# Design review: a nanobody against a Mycobacteriales thioesterase

The starting design was a nanobody (VHH) that lay across two helical stretches and adjoining loops of its target, a thioesterase from Mycobacteriales, possibly a single domain of it. All structures and binding outcomes here came from computational prediction, not measurement.

Target: MPFYLAMEYSAAAWRSLLVDVCGDLLPASELGVVDVSATFTREMFVGDVRADVELNRLGTSSLGFRVVIYQDDVACADITNVLVRLAPDRTRSLPLSAAQRAALASVLTV

Starting binder: DVQLVESGGGLVQPGGSLRLSCAASESLSSIHVMAWYRQGPGEQRELVAVITLRGDTEYADSVKGRFTISRDNAKNMVYLLMSNLRPEDTAVYYCNRNRRGPWGQGTQVTVSS

The predicted pose of the binder on its target:
């Protein structure tokens, strides 16, 4: 399986968590990805995969998601994603609102 | 697969008040965010108000100070108290957790003299 498909699964996973937690309080379109790091621990093949996602970082303007991809119940990739909230012109970061922070804090894994 | 039933809409004069209700088929105790949306004639559906599980709220600028969202997780209900209503508030109002549906029938609010 190409590594970019693992990145697609990772993005789908953290977007799903974001929508569940925040809905339109923080649309994914207001975020920019600023860092992605991955460790691949087992070769993945074409077929079904499962992704576990958690929010593990919450800063003033930033949030971090960890995604672990499983195939046949074996961890295959461990992917960390760091995102920042952007101003409408997308040239600078924007602090999370009080409501956005409160929603994200309720699911933060420390 | 949350089923949502909106109610409480009606015809009201400018400056009047209404309280909208949203009955959810799933327990709201596990739903992190609920919102009200509205769609006016010929317009796209817009976000009106949001409430988190903890009770933090945000409002569209056009309704801030006039509308209040609340939730009763024990009764699986979300409410929108609308005060000082204006003709531009005329719309079908929907509750949902996000924009991706499924949508209920909505409840019509008409503000007219």

Numbering is sequential along each chain and follows no antibody scheme. The binder's CDR1 residues H32 and V33 rested on target D20, V21 and C22. In CDR2, V50 met target L25, D56 met A99, and E58 touched both while hydrogen bonding to S97. Framework residues Y37 and L47 lay against target D24, with Y37 forming a hydrogen bond. In CDR3, N98 contacted target V19, while R97 and R99 made salt bridges with D20 and D24, respectively.

Each mutant was built on the current lead and compared with it. All mutations are in the binder.

## 1. T52I+D56M

In CDR2, T52 only grazed target L25, A99 and A103, while D56 rested on A99. The T52I+D56M variant gained predicted affinity and became the current lead.

I52 now packed against target A102 and A103, and M56 covered A98 and A99. An alanine-rich helix face offers little to a hydroxyl or carboxylate, so nonpolar side chains probably suited it better, although neither mutation was tested alone. The gain came despite the loss of binder R97's salt bridge with target D20.

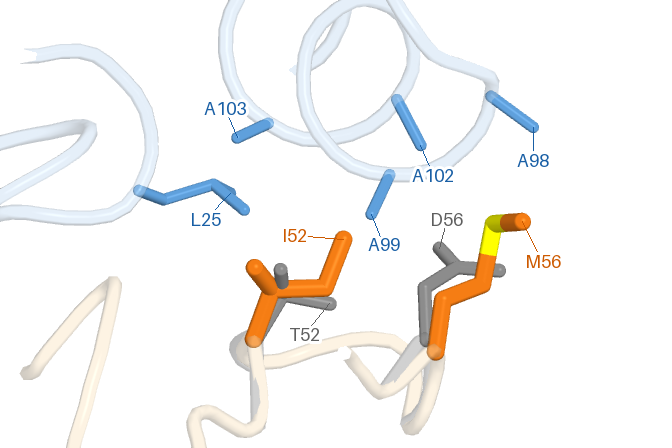
T52I+D56M near target L25, A98, A99, A102 and A103, with old side chains in gray, new ones in orange and target residues in blue. These views use one predicted model apiece and draw its polar contacts as dashes; the discussion ignores those that don't recur across predictions.

## 2. M56V+R99F

M56 covered target A98 and A99, while R99 lay against target D24, forming a salt bridge and a backbone hydrogen bond. The pair greatly weakened predicted binding.

No reliable pose emerged. Phenylalanine cannot pair with a carboxylate, and valine has less reach than methionine, so either change could have contributed.

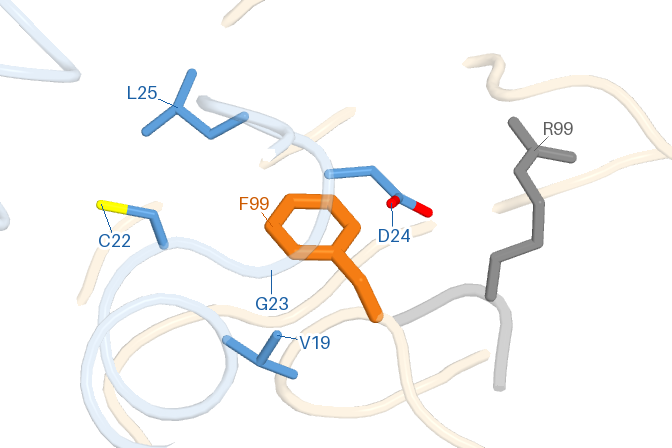
R99F near target G23, D24 and L25, with the mutant overlaid on the earlier pose.

## 3. E58R

E58 in CDR2 touched target L25 and A99 and hydrogen bonded to S97. With E58R, the binder was expected to bind less tightly.

It adopted a different pose, in which R58 hydrogen bonded to target S16 and contacted target A51 and V53. The longer, oppositely charged side chain probably could not replace glutamate beside S97.

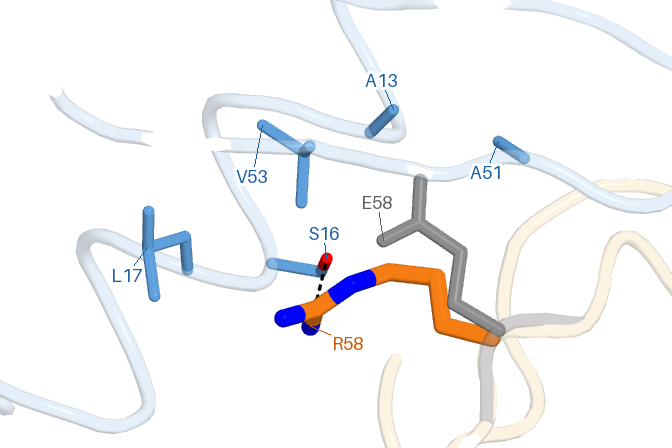
E58R near target S16, A51 and V53, with the old binder overlaid on the new pose.

## 4. N98R+R100Q

In CDR3, N98 rested against target V19, which R100 only brushed. Against the current lead, this mutant's predicted binding was far worse.

Its placement on the target was uncertain. Arginine may have been too large for the space beside V19, but the two mutations could not be separated.

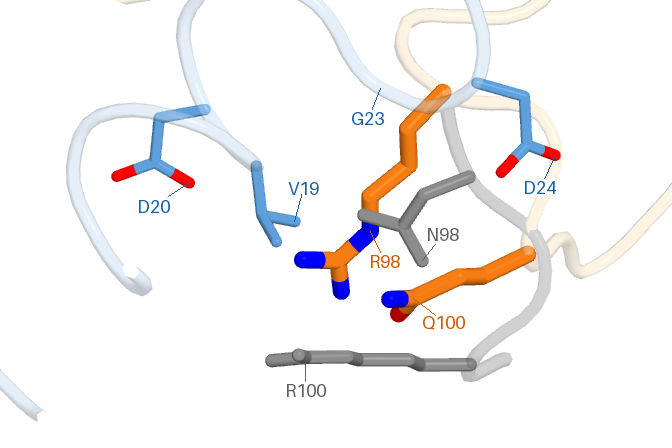
N98R+R100Q near target V19, D20, G23 and D24.

## 5. V33S+R99G

V33 in CDR1 contacted target V21 and C22, and R99 held the salt bridge with target D24. Predicted binding deteriorated sharply after V33S+R99G.

The mutant had no dependable pose. Serine offers less nonpolar surface, while glycine removes the charge and loosens the backbone. Either loss was a plausible cause.

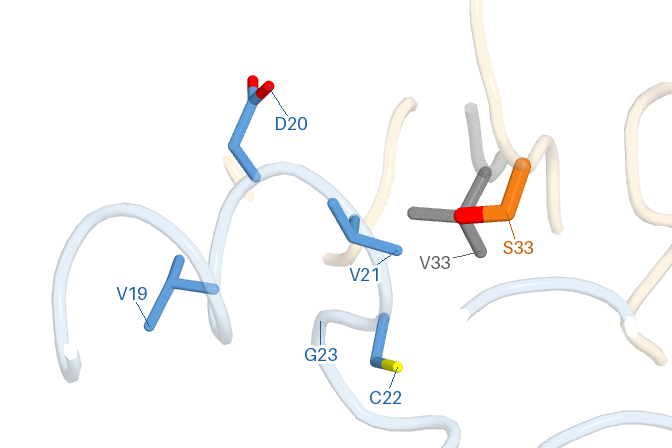
V33S near target V21, C22 and G23.

## 6. R100S

R100 sat at the edge of the interface, in faint contact with target V19. The R100S variant gained predicted affinity and was carried forward as the current lead.

S100 made no consistent contact with the target, so contacts did not explain the gain. A small residue may have suited the CDR3 loop better than a long, flexible one with no charged partner on the target.

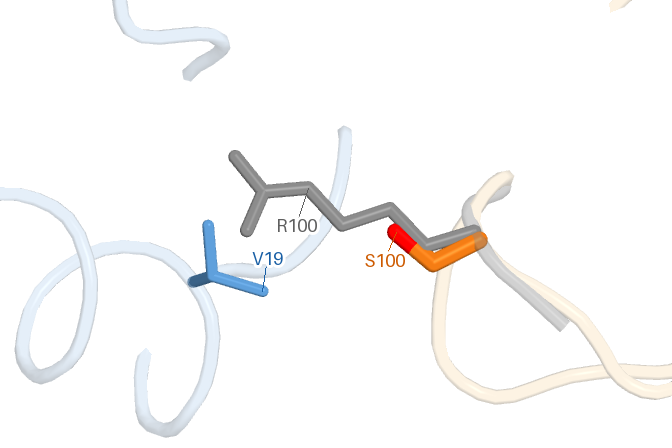
R100S near target V19.

## 7. H32P+E58G

H32 in CDR1 lay on target D20 and V21, while E58 joined target L25, A99 and S97. Together, the mutations severely weakened modelled binding.

No convincing complex formed. Proline may have distorted CDR1, and glycine removed the side chain that reached S97, leaving the cause ambiguous.

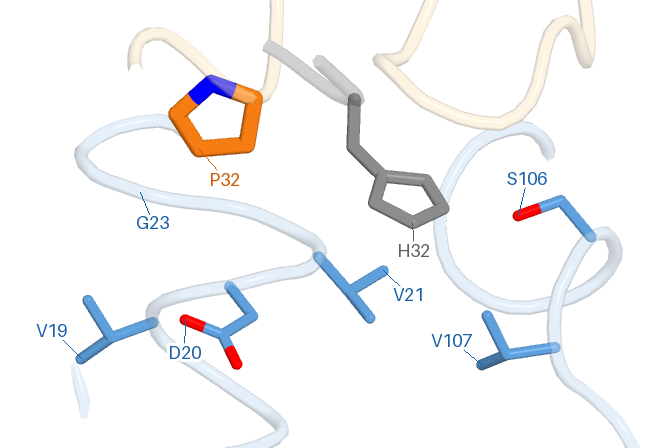
H32P near target D20, V21, S106 and V107.

## 8. V50I

V50 in CDR2 packed against L25 in the target's loop. With V50I, the binder was expected to bind far less tightly.

The pose could not be established with confidence. Isoleucine keeps valine's nonpolar, branched character and adds just one carbon, which suggested little spare room against L25.

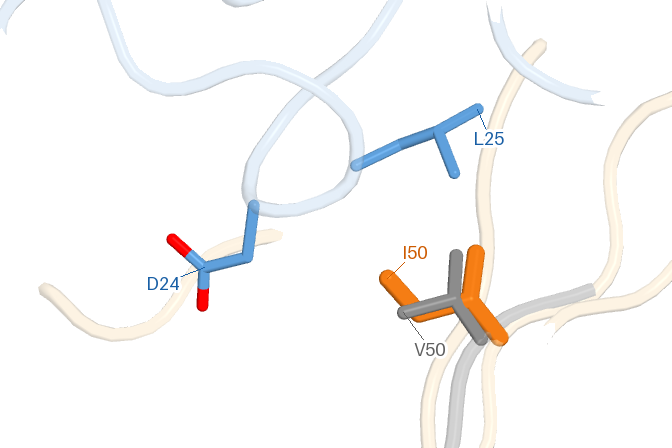
V50I near target D24 and L25.

## 9. V33I

In the current lead, V33 rested on target C22. Compared with that design, V33I was predicted to be much worse.

I33 kept the C22 contact and also reached target L25. The extra bulk may have crowded a loop already contacted by binder V50 and E58. Touching more of the target evidently did not guarantee a better fit.

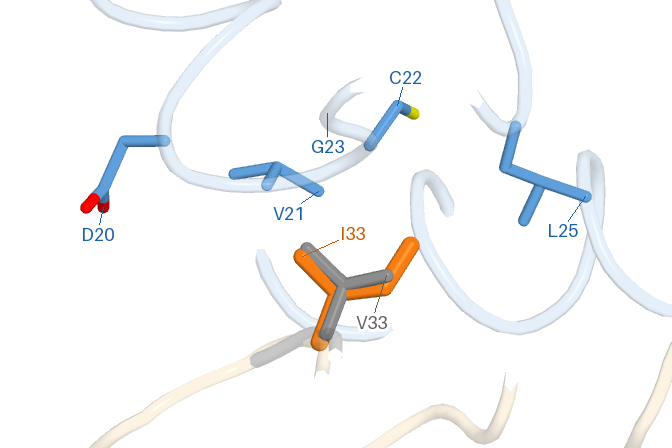
V33I near target C22, G23 and L25.

## 10. I52M

I52 sat against A102 and A103 on the target's helix. Modelled binding deteriorated greatly after I52M.

The mutant found no well-defined position. Methionine is also hydrophobic, but it is longer, unbranched and more flexible, so shape probably mattered on this shallow surface.

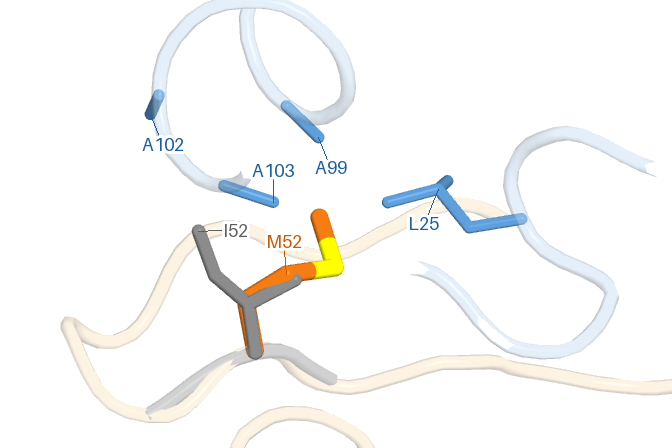
I52M near target A99, A102 and A103, with the mutant overlaid on the earlier pose.

## 11. H32V+R97H

H32 covered target D20 and V21, while R97 in CDR3 only skimmed target G23 and D24. The H32V+R97H variant lost much of its predicted affinity.

No trustworthy pose remained. Losing the firmer H32 contact was one likely cause, though R97H could also have disturbed CDR3 or weakened attraction to this acidic patch.

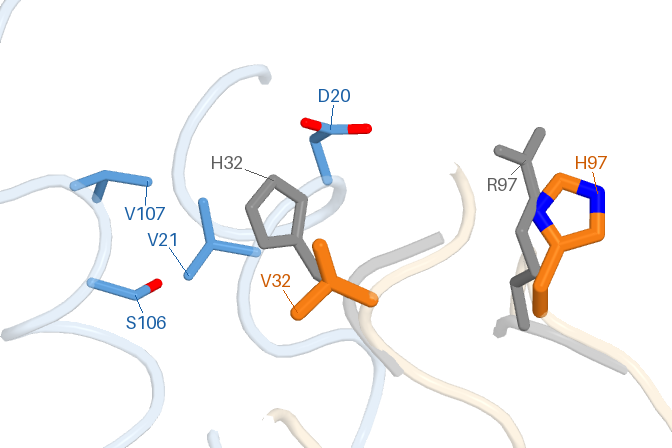
H32V+R97H near target D20 and V21, with the mutant overlaid on the earlier pose.

## 12. V33S+I52V

V33 contacted target C22, and I52 contacted target A102 and A103. These mutations weakened predicted binding by a wide margin.

The binding mode was unresolved. Both reduced nonpolar surface, plausibly loosening two parts of the interface at once, but their separate effects were unknown.

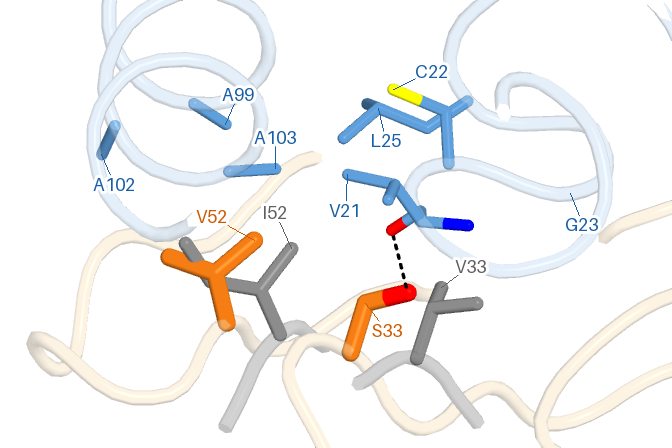
V33S+I52V near target C22, L25, A102 and A103.

## 13. N98S

N98 rested on target V19. With N98S, the binder was expected to bind much less tightly.

It could not be placed reliably. Serine remains polar but is shorter, so it may have failed to fill the space beside V19.

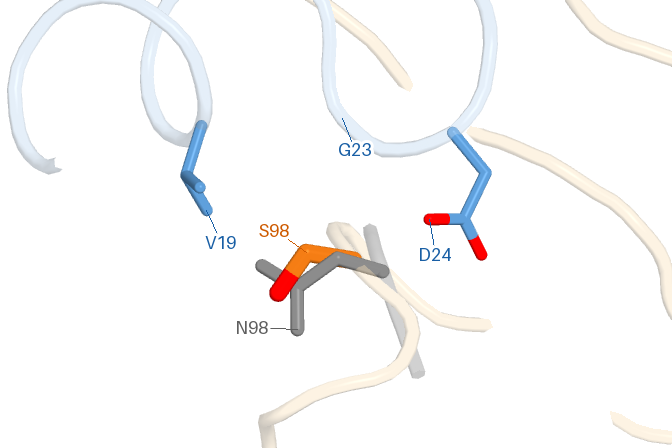
N98S near target V19, G23 and D24.

## 14. R99L

R99 engaged target D24 through packing, a salt bridge and a backbone hydrogen bond. Relative to the current lead, predicted binding of R99L was far worse.

Again, no credible pose appeared. Leucine offers a hydrocarbon chain but no positive charge. This single mutation, consistent with the pairs containing R99F and R99G, suggested that D24 needed its charged partner.

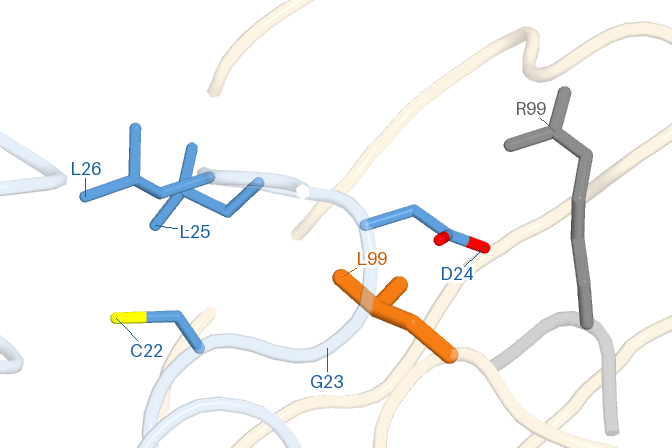
R99L near target G23, D24 and L25, with the mutant overlaid on the earlier pose.

## 15. T57A

T57 in CDR2 made only glancing contact with target A99. Predicted binding improved after T57A, and this mutant became the current lead.

A57 had no persistent target contact, so the benefit was probably indirect. It may have helped position the neighboring binder residues M56 and E58.

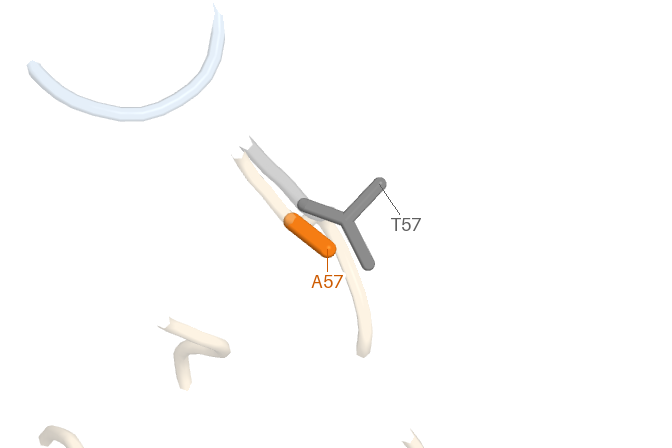
T57A, with no target residue close enough to be drawn.

## 16. N98S

N98 still rested on target V19 in the lead carrying T57A. On this background, the N98S variant lost predicted affinity, though less severely than before.

S98 only brushed target V19, G23 and D24, supporting the idea that serine was too short. Binder R97 regained its salt bridge with target D20, but that did not make up the difference.

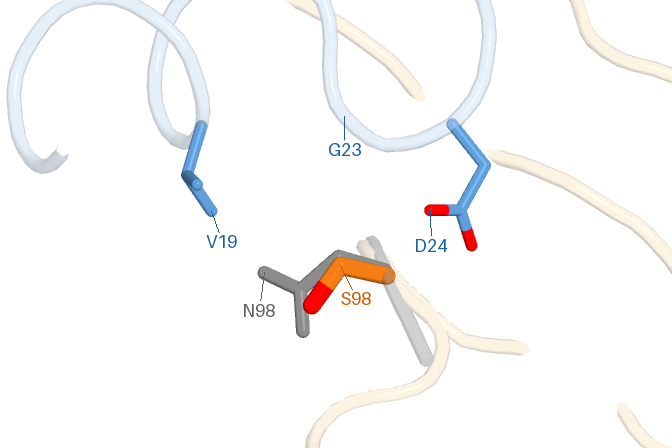
N98S near target V19, G23 and D24.

## 17. H32M

H32 lay against target D20 and V21. H32M drastically weakened predicted binding.

The complex had no clear pose. Together with the pairs containing H32P and H32V, this suggested that a flat, polar ring suited the mixed acidic and nonpolar surface better than an aliphatic side chain.

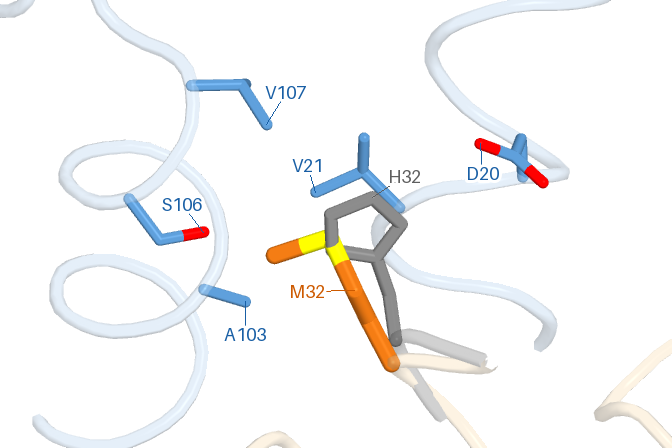
H32M near target D20 and V21, with the mutant overlaid on the earlier pose.

## The final design and what the target favors

The best design came from mutant 15 and carried T52I+D56M+T57A+R100S. Its predicted binding was far better than the starting design's, although the modelled interface was only moderately confident.

Final binder: DVQLVESGGGLVQPGGSLRLSCAASESLSSIHVMAWYRQGPGEQRELVAVIILRGMAEYADSVKGRFTISRDNAKNMVYLLMSNLRPEDTAVYYCNRNRSGPWGQGTQVTVSS

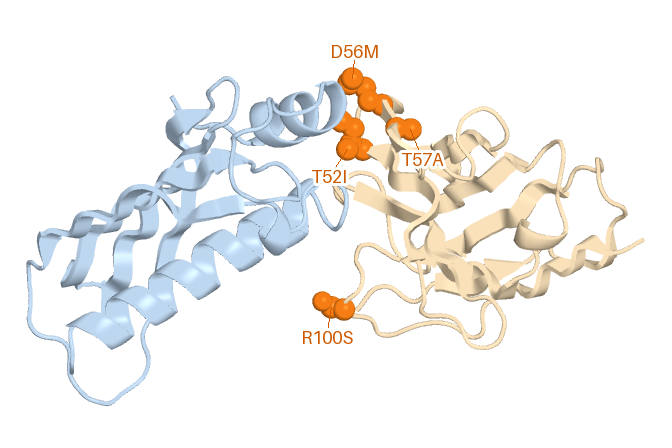
The final complex, with the target in pale blue, the binder in pale orange and side chains that differ from the start as orange spheres.

The predictions favored a positive charge facing target D24, supplied by binder R99. Binder Y37 and L47 also surrounded D24 but were never varied. On the target's alanine-rich helix, nonpolar coverage was favored, with binder I52 on A102 and A103 and M56 on A98 and A99. Methionine did not substitute for isoleucine at 52.

Elsewhere, the predictions favored a close fit: valines at binder 33 and 50 against target C22 and L25, histidine at 32 against D20 and V21, asparagine at 98 against V19, and glutamate at 58 for the hydrogen bond to S97. Small residues were preferred at the peripheral binder positions 57 and 100, while the salt bridge to target D20 appeared dispensable.

The changes to avoid, on these predictions, were removing the charge at binder 99, reversing it at 58, enlarging 33 or 50, shortening 98, and replacing the ring at 32 with an aliphatic side chain.